# Exploring a minibinder's interface with a pentapeptide repeat protein

The starting design, a 90-residue minibinder, lays its first and eighth strands against the N-terminal region of its target, a pentapeptide repeat-containing protein from Actinomycetes. All structures and binding outcomes here are computed rather than measured.

Target sequence: MEAYDSELSQVQIEGSKLGWVNLRSSRLTDVSFIGCRFEELDLSDCTLLRVSFENCTTQSLALEQSRSQHLDLRGLNFTSIQGLGGLKGARVSEQQGLELLDVFAQHFGVEITN

Starting design: DDDESELRIILFSGDERAVVVLVISNDGYQVELESDNDSRRQEVPLSSRVEVSVERADGSTLTVIVEVDADGRAELEIRTPNNFGRIDFS

Folding the sequences together gives this model.
């Protein structure tokens, strides 16, 4: 699904099963995703205001150069992420934070050993 | 065989919600529109363009346009005074 240069306002996307979702360069305001399954979710170069997820999964999440306020990722289970700078201002759970440690370490060149 | 994809979009206008469902399968597309006052369901064949509308409780019209090419790629456009989106499927 390609929806780049879009503007979505006050919508809920519920129970969707989607493969590739391209929202590049879009503006999302008051958007929630509930019970959605993605293979790839591309939110790169987006402006995100009050965007949330509940019971969603994706294999890949892209946030390259996105800007957000009140982005809540706690309900999105993602396997990989691109564009770690896009996490600025996002909310994640404690468990997600722990899972992201390896990603942050690799990004900064920090080796984690026991 | 579970090759179906479903995009379900909820549109709010005050206390009213309207629902747009696009079902995507190997056999083509189906669009469903539902408001408090009205509902529509429409099949969308390959190489076709379909426009479907329902009236909302506030008197406005929700219009959805689905265009599907010969390769099964689709574009979904939603038109309403208060909510909108243009979404392409590939």
């Amino acid at each position: 699904m390609e929806a780049y240069d879009s503007e979505l306002s006050q919508v809920q996307i519920e129970g969707s099963k989607l493969g590739w979702v391209n929202l590049r360069s879009s503006r999302l305001t008051d958007v929630s995703f509930i019970g959605c399954r993605f293979e790839e979710l591309d939110l790169s170069d987006c402006t995100l205001l009050r965007v949330s997820f509940e019971n969603c999964t994706t294999q890949s999440l892209a946030l390259e150069q996105s800007r957000s306020q009140h982005l809540d990722l706690r309900g999105l289970n993602f396997t990989s992420i691109q564009g770690l700078g896009g996490l600025k201002g996002a909310r994640v759970s404690e468990q997600q934070g722990l899972e992201l440690l390896d990603v942050f370490a690799q990004h900064f060149g920090v080796e984690i050993t026991n | 065989d579970d090759d179906e994809s479903e995009l379900r979009i909820i549109l709010f206008s005050g206390d009213e919600r309207a629902v747009v469902v696009l079902v995507i399968s190997n056999d083509g597309y189906q669009v469903e529109l539902e408001s408090d006052n009205d509902s529509r369901r429409q099949e969308v064949p390959l190489s076709s363009r379909v426009e479907v509308s329902v009236e909302r409780a506030d008197g406005s019209t929700l219009t959805v346009i689905v265009e599907v090419d010969a390769d099964g790629r689709a574009e979904l456009e939603i038109r309403t005074p208060n909510n909108f989106g243009r979404i392409d499927f590939s």

In binder strand 1, Glu6, Arg8 and Ile10 pair backbones with target Lys17, Glu14 and Gln12, and Arg8 forms a salt bridge with Glu14. Binder strand 8 lies along target residues between Met1 and Gln10. Every mutation is made in the binder, on the running best.

## 1. N83K

Binder Asn83, in strand 8, hydrogen-bonds to the backbone of target Gln10. What does N83K do?

Computed binding goes down. No reliable pose emerges, though lysine may be too long to reproduce asparagine's bond.

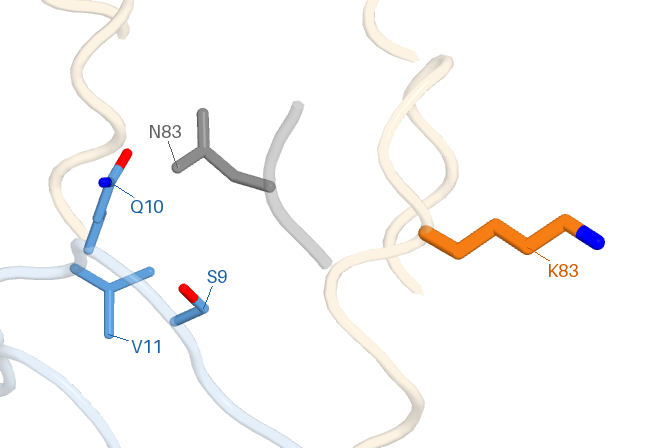
N83K overlaid on the earlier pose, with the old side chain gray, the new one orange, and target Ser9, Gln10 and Val11 blue. Each close-up shows one of several predicted models, with close polar atoms joined by dashes; the text goes by what most predictions agree on, which may be fewer bonds.

## 2. L7F+N83Y

Binder Leu7 rests against target Leu18, while binder Asn83 bonds to target Gln10. How does L7F+N83Y fare?

It ranks worse than the start. The binder cannot be placed confidently, and neither aromatic ring can be blamed individually.

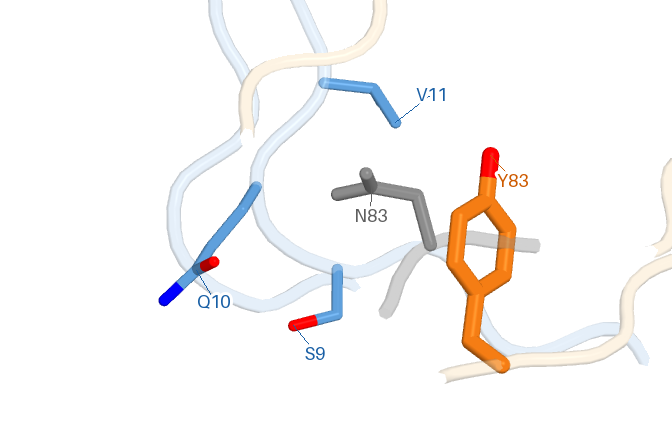
N83Y overlaid on the earlier pose, with target Ser9, Gln10 and Val11.

## 3. L7Q

What happens when L7Q puts an amide where binder Leu7 meets target Leu18?

The variant scores below the start. Its placement is uncertain, but polar glutamine is plausibly a poor partner for a hydrophobic leucine.

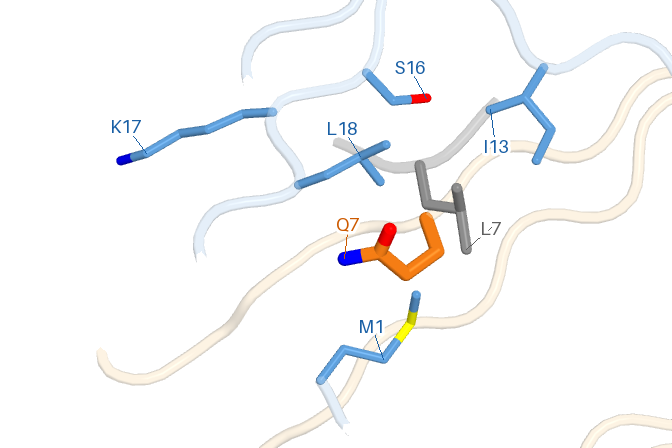
L7Q with target Met1, Ile13, Ser16, Lys17 and Leu18.

## 4. L7Y

How does L7Y affect that same contact with target Leu18?

It is predicted to bind worse, so the start remains the running best. Again there is no dependable pose; leucine may suit this spot by being both nonpolar and modest in size.

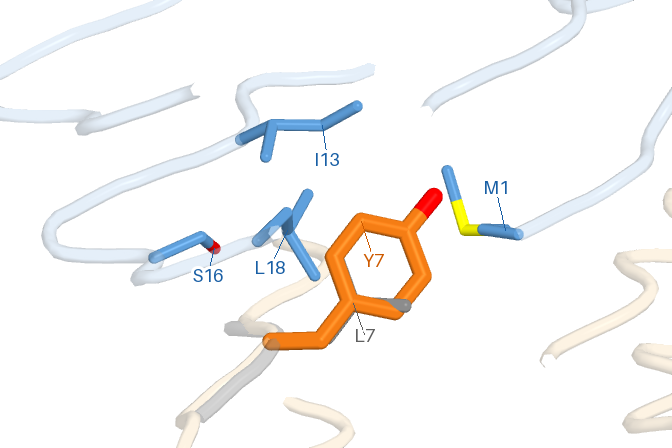
L7Y overlaid on the earlier pose, with target Met1, Ile13, Ser16 and Leu18.

## 5. I9V+D88E

Binder Ile9 grazes target Val11 and Gln12, and binder Asp88 lies against target Glu2. What comes of I9V+D88E?

Computed binding goes up sharply, making this the running best. Val9 remains peripheral, but Glu88 now contacts target Trp20 and Asn22, pairing backbones with Asn22 and making a further hydrogen bond to it. Binder Phe84 and Ser90 gain backbone bonds to target Glu7 and Gly19, and binder Ile87 meets target Leu23.

Strand 8's new partners probably explain the gain. Glutamate's extra reach may help, although neither mutation is tested alone.

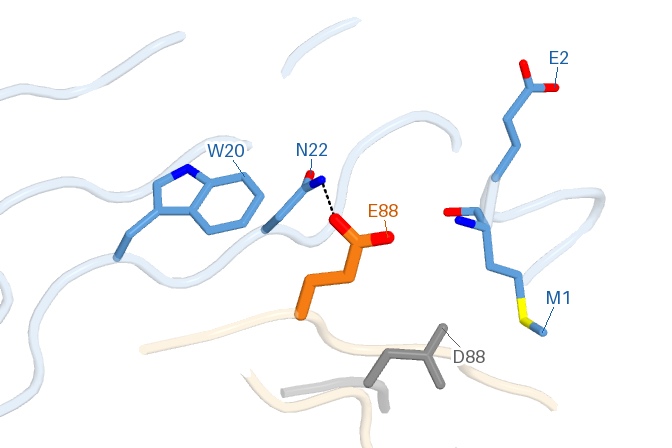
D88E with target Met1, Glu2, Trp20 and Asn22.

## 6. E88Y

With binder Glu88 engaging target Trp20 and Asn22, what follows from E88Y?

The variant ranks far worse than the running best. The binder shifts, putting Tyr88 against target Asp5 with a backbone hydrogen bond to Ser6, and binder Phe12 loses target Gln10. The ring probably cannot replace glutamate's polar fit at Asn22.

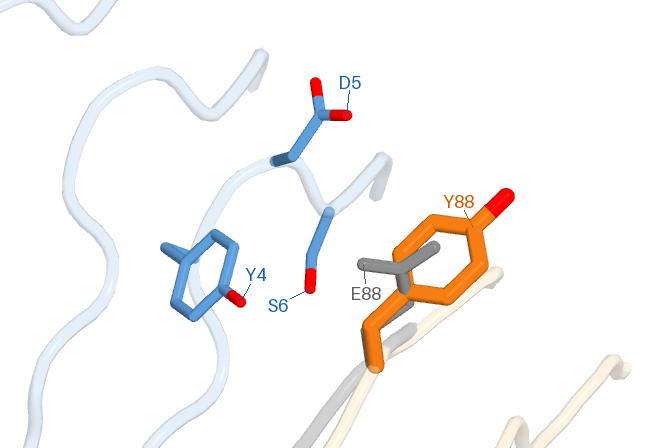
E88Y with target Tyr4, Asp5 and Ser6, the old binder overlaid on the new pose.

## 7. N83P

Binder Asn83 now touches target Leu8 and bonds to the backbone of Ser9. What is the effect of N83P?

Computed binding goes down steeply. Pro83 only brushes target Glu7, and strand 8 loses its backbone bonds to target Glu7 and Asn22. Proline cannot donate a hydrogen bond and restricts the backbone, which likely unsettles the strand.

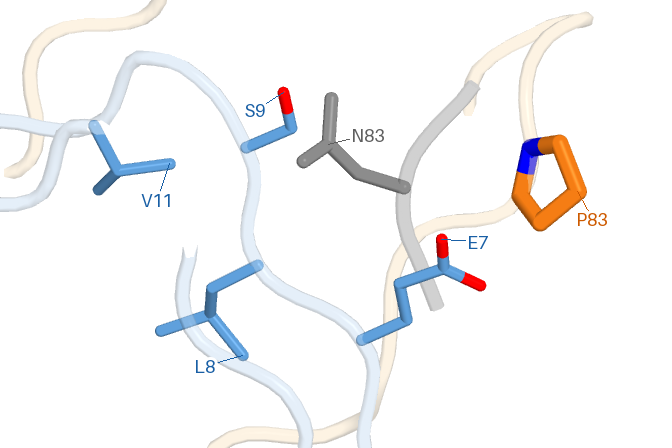
N83P with target Glu7, Leu8, Ser9 and Val11.

## 8. E75Q+E88F

Binder Glu75, in strand 7, has no consistent target contact, whereas Glu88 holds target Trp20 and Asn22. Where does E75Q+E88F rank?

It scores far below the running best. Gln75 stays unengaged, and in a shifted pose Phe88 meets target Asp5 and Ser6. The resemblance to E88Y suggests that the ring at position 88 is responsible.

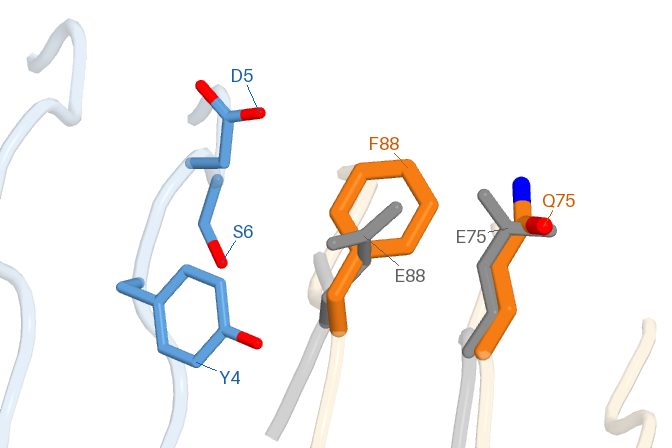
E75Q+E88F with target Tyr4, Asp5 and Ser6, the old binder overlaid on the new pose.

## 9. N83Y

What does N83Y do alone, replacing the asparagine that contacts target Leu8 and Ser9?

The variant is predicted to bind far worse. Tyr83 still touches Leu8 but lacks the Ser9 bond, and binder Ile87 loses target Leu23. Packing alone seems insufficient here.

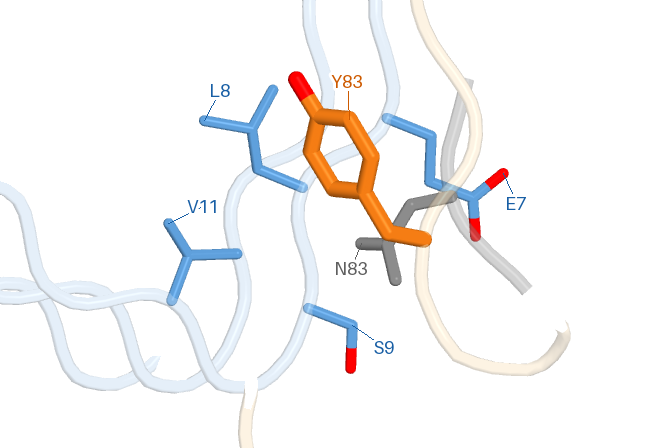
N83Y with target Glu7, Leu8, Ser9 and Val11.

## 10. S90N

The binder's last residue, Ser90, pairs backbones with target Gly19 and Trp20. How does S90N compare?

It ranks better and is carried forward. Asn90 keeps the Trp20 backbone bond and also lies against that residue, while binder Phe84 gains contact with target Asp5. The larger amide may help by covering more of the tryptophan.

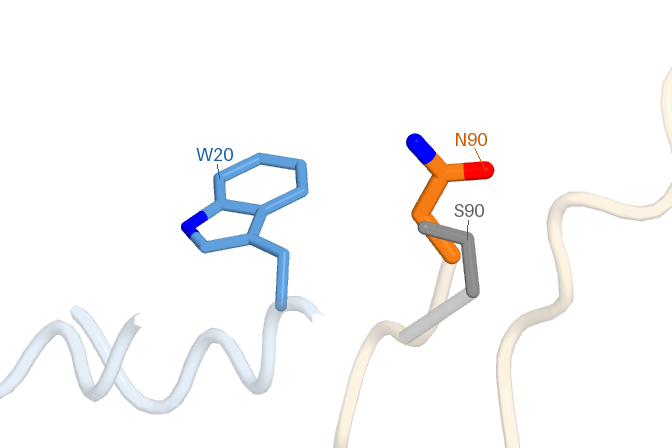
S90N with target Trp20.

## 11. S5N

Binder Ser5, in strand 1, hydrogen-bonds to the backbone of target Lys17. What does S5N bring?

Computed binding is about the same, and serine stays. Asn5 leans on Lys17 instead of bonding to it, apparently an even trade.

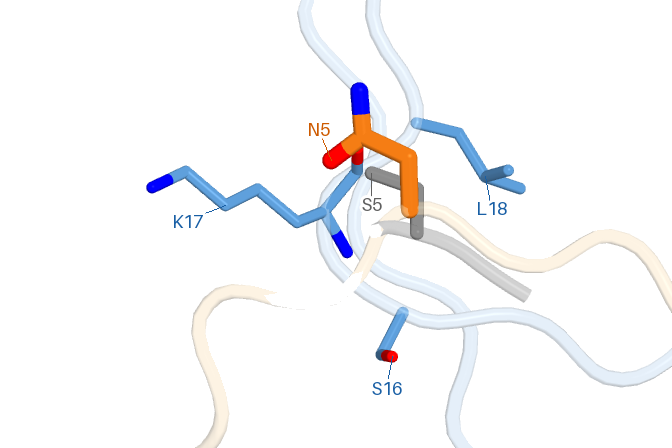
S5N with target Ser16, Lys17 and Leu18.

## 12. E4D+L11A

Binder Glu4, in a loop, skims target Ser16, and binder Leu11 sits against target Val11. What happens with E4D+L11A?

The pair scores far below the running best. Asp4 has no lasting contact, Ala11 scarcely reaches target Gln10, and the binder shifts, losing bonds to target Ser16 and Lys17. Lost hydrophobic bulk is a plausible cause, but the mutations are not separated.

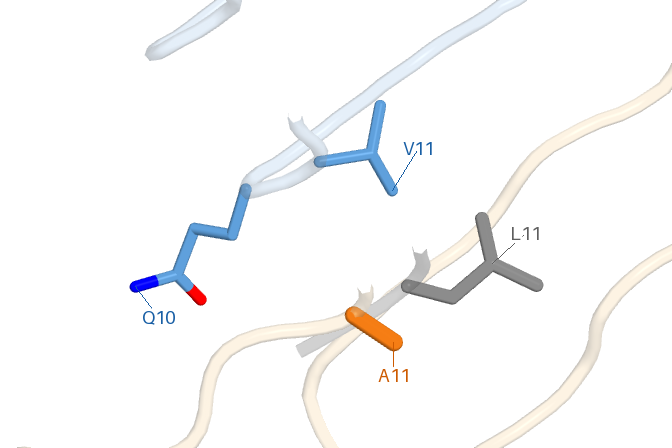
L11A with target Gln10 and Val11.

## 13. I10V

Binder Ile10 pairs backbones with target Gln12 and lies across Gln12 and Glu14. How does I10V fare?

It is predicted to bind far worse. Val10 retains the backbone bond but loses both packing contacts. Isoleucine's extra carbon probably lets it reach the nonpolar stems of these polar side chains.

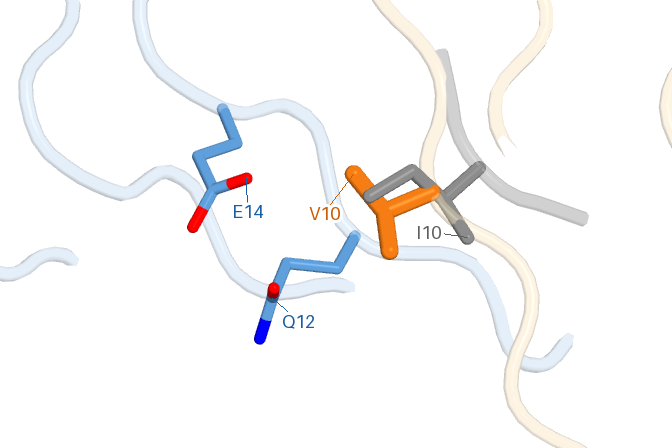
I10V with target Gln12 and Glu14.

## 14. F84R

Binder Phe84 touches target Asp5 and pairs backbones with Glu7. What results from F84R?

Computed binding goes up, and the variant becomes the running best. Arg84 keeps the Glu7 bond without the Asp5 contact. Binder Ser5 gains packing against target Lys17, while binder Ile10 and Leu11 lose theirs against target Glu14 and Val11. A positive charge may suit the acidic patch near position 84, although no salt bridge appears there.

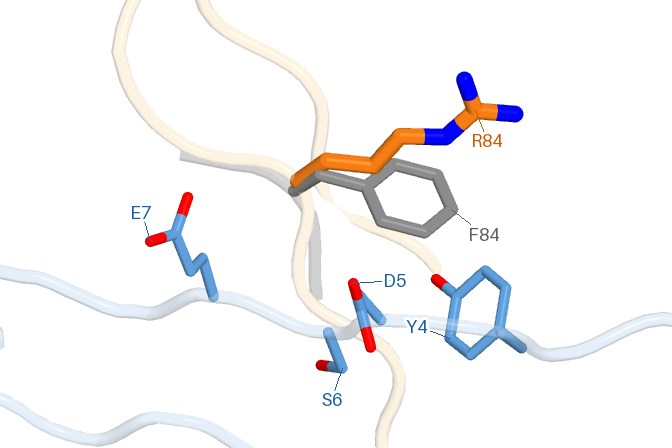
F84R with target Tyr4, Asp5, Ser6 and Glu7.

## 15. N83P

Binder Asn83 still contacts target Leu8 and Ser9. How does N83P behave with arginine next door?

It ranks far worse. No trustworthy pose is found, but proline's rigid backbone and missing hydrogen-bond donor remain likely causes.

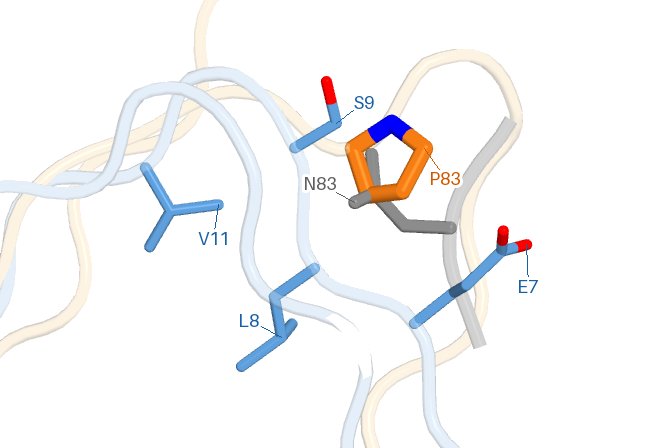
N83P overlaid on the earlier pose, with target Glu7, Leu8, Ser9 and Val11.

## 16. N83Y+G85V

Binder Asn83 holds target Leu8 and Ser9, while binder Gly85 lightly contacts target Ser6, Glu7 and Leu8. What does N83Y+G85V do?

Computed binding goes down a long way. Val85 meets Leu8, but Tyr83 makes only glancing contacts, and the pose shifts so that binder Glu88 pairs with target Glu2. Given variant 9, losing asparagine may be explanation enough; valine's own effect is unknown.

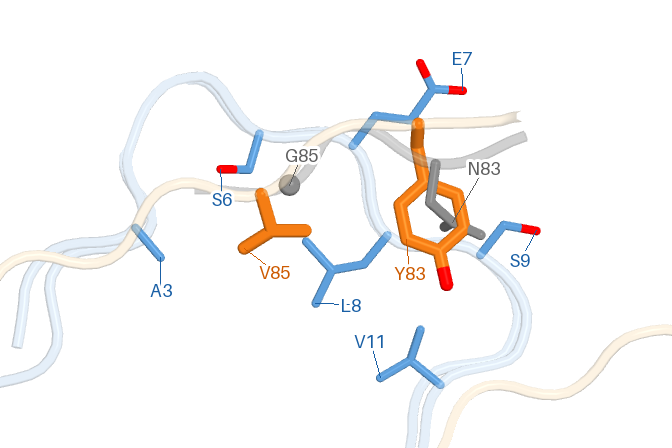
N83Y+G85V with target Ala3, Ser6, Glu7, Leu8, Ser9 and Val11.

## 17. F12Y

Binder Phe12 pairs backbones with target Gln10 and covers Gln10 and Gln12. What comes of adding a hydroxyl through F12Y?

The variant scores about level, so phenylalanine stays. Tyr12 preserves the Gln10 contacts and hydrogen-bonds to Gln12, perhaps offsetting the packing lost there.

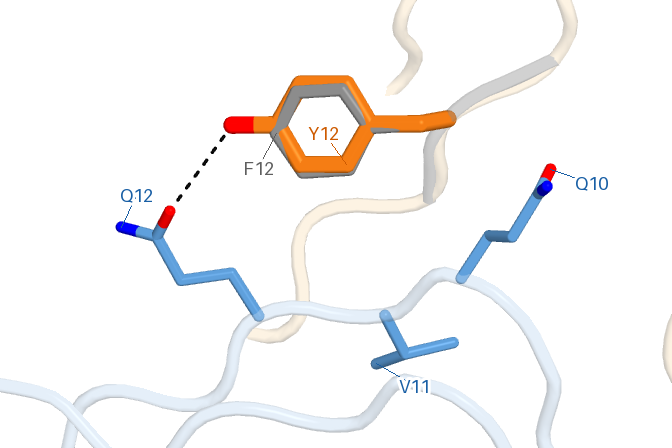
F12Y with target Gln10, Val11 and Gln12.

## 18. L11I

Binder Leu11 now only grazes target Gln10 and Val11. Where does L11I land?

Predicted binding is essentially unchanged, and leucine is retained. Ile11 makes the same light contacts, as might be expected of a similar side chain. Binder Gly85 gains a backbone bond to target Glu7, while binder Phe12 loses packing against target Gln12.

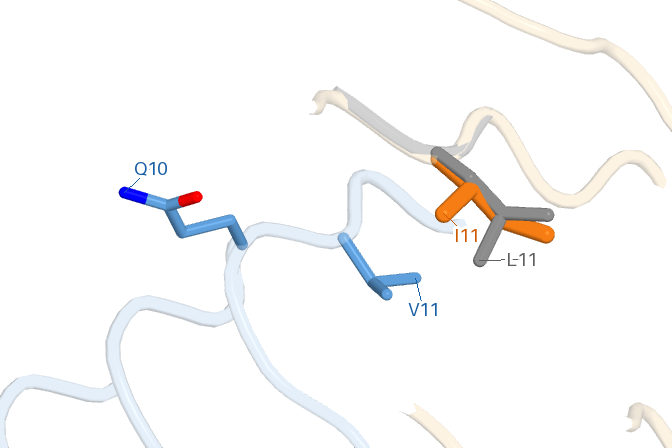
L11I with target Gln10 and Val11.

## 19. R84Y

Binder Arg84 pairs backbones with target Glu7. What is the effect of R84Y?

The variant is predicted to bind far worse. The pose shifts, Tyr84 merely brushes target Glu7 and Leu8, and strand 1 loses bonds to target Ser16 and Lys17. Losing the charge may contribute, but phenylalanine held the Glu7 bond, and the contacts do not explain why tyrosine does not.

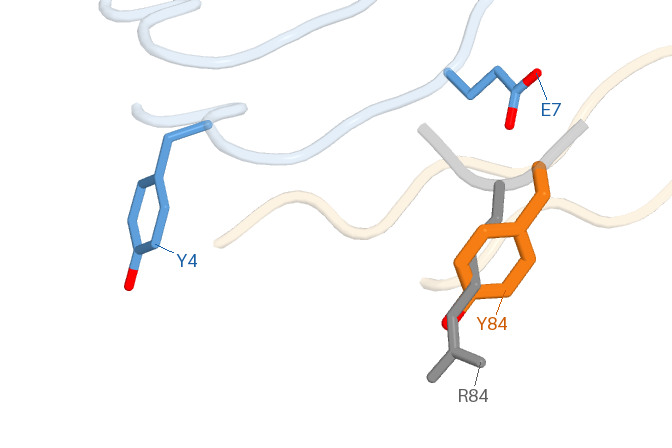
R84Y with target Tyr4 and Glu7.

## What the predictions favor

The overall best carries I9V+F84R+D88E+S90N. It ranks far better than the start and has a confidently modelled interface.

Final design: DDDESELRVILFSGDERAVVVLVISNDGYQVELESDNDSRRQEVPLSSRVEVSVERADGSTLTVIVEVDADGRAELEIRTPNNRGRIEFN

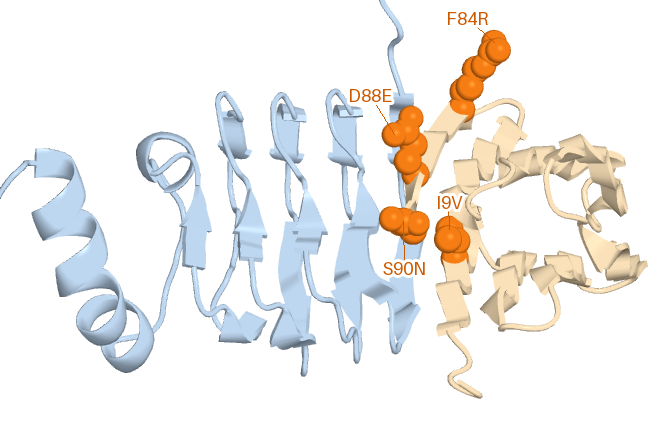
The final complex, with the target pale blue, the binder pale orange and side chains that differ from the start as orange spheres.

The predictions favor backbone pairing through two binder strands. In strand 1, Glu6, Arg8, Ile10 and Phe12 pair with target Ser16, Glu14, Gln12 and Gln10, with Arg8 adding a salt bridge. The preferred side chains are leucine at binder position 7, against target Leu18, and isoleucine at 10. Position 5 accepts serine or asparagine, 11 leucine or isoleucine, and 12 phenylalanine or tyrosine.

In strand 8, the predictions favor asparagine at 83 for the target's Ser9 backbone, arginine at 84 near target Glu7, glutamate at 88 for target Trp20 and Asn22, and asparagine at 90 against Trp20. Binder Ile87 and Phe89 supply hydrophobic contacts with target Leu23 and Val21.

The changes to avoid, by these predictions, are lysine, proline or tyrosine at binder position 83, tyrosine at 84, aromatic rings at 88, polar or bulkier residues at 7, and shortening Ile10. Trimming Glu4 and Leu11 together is also disfavored.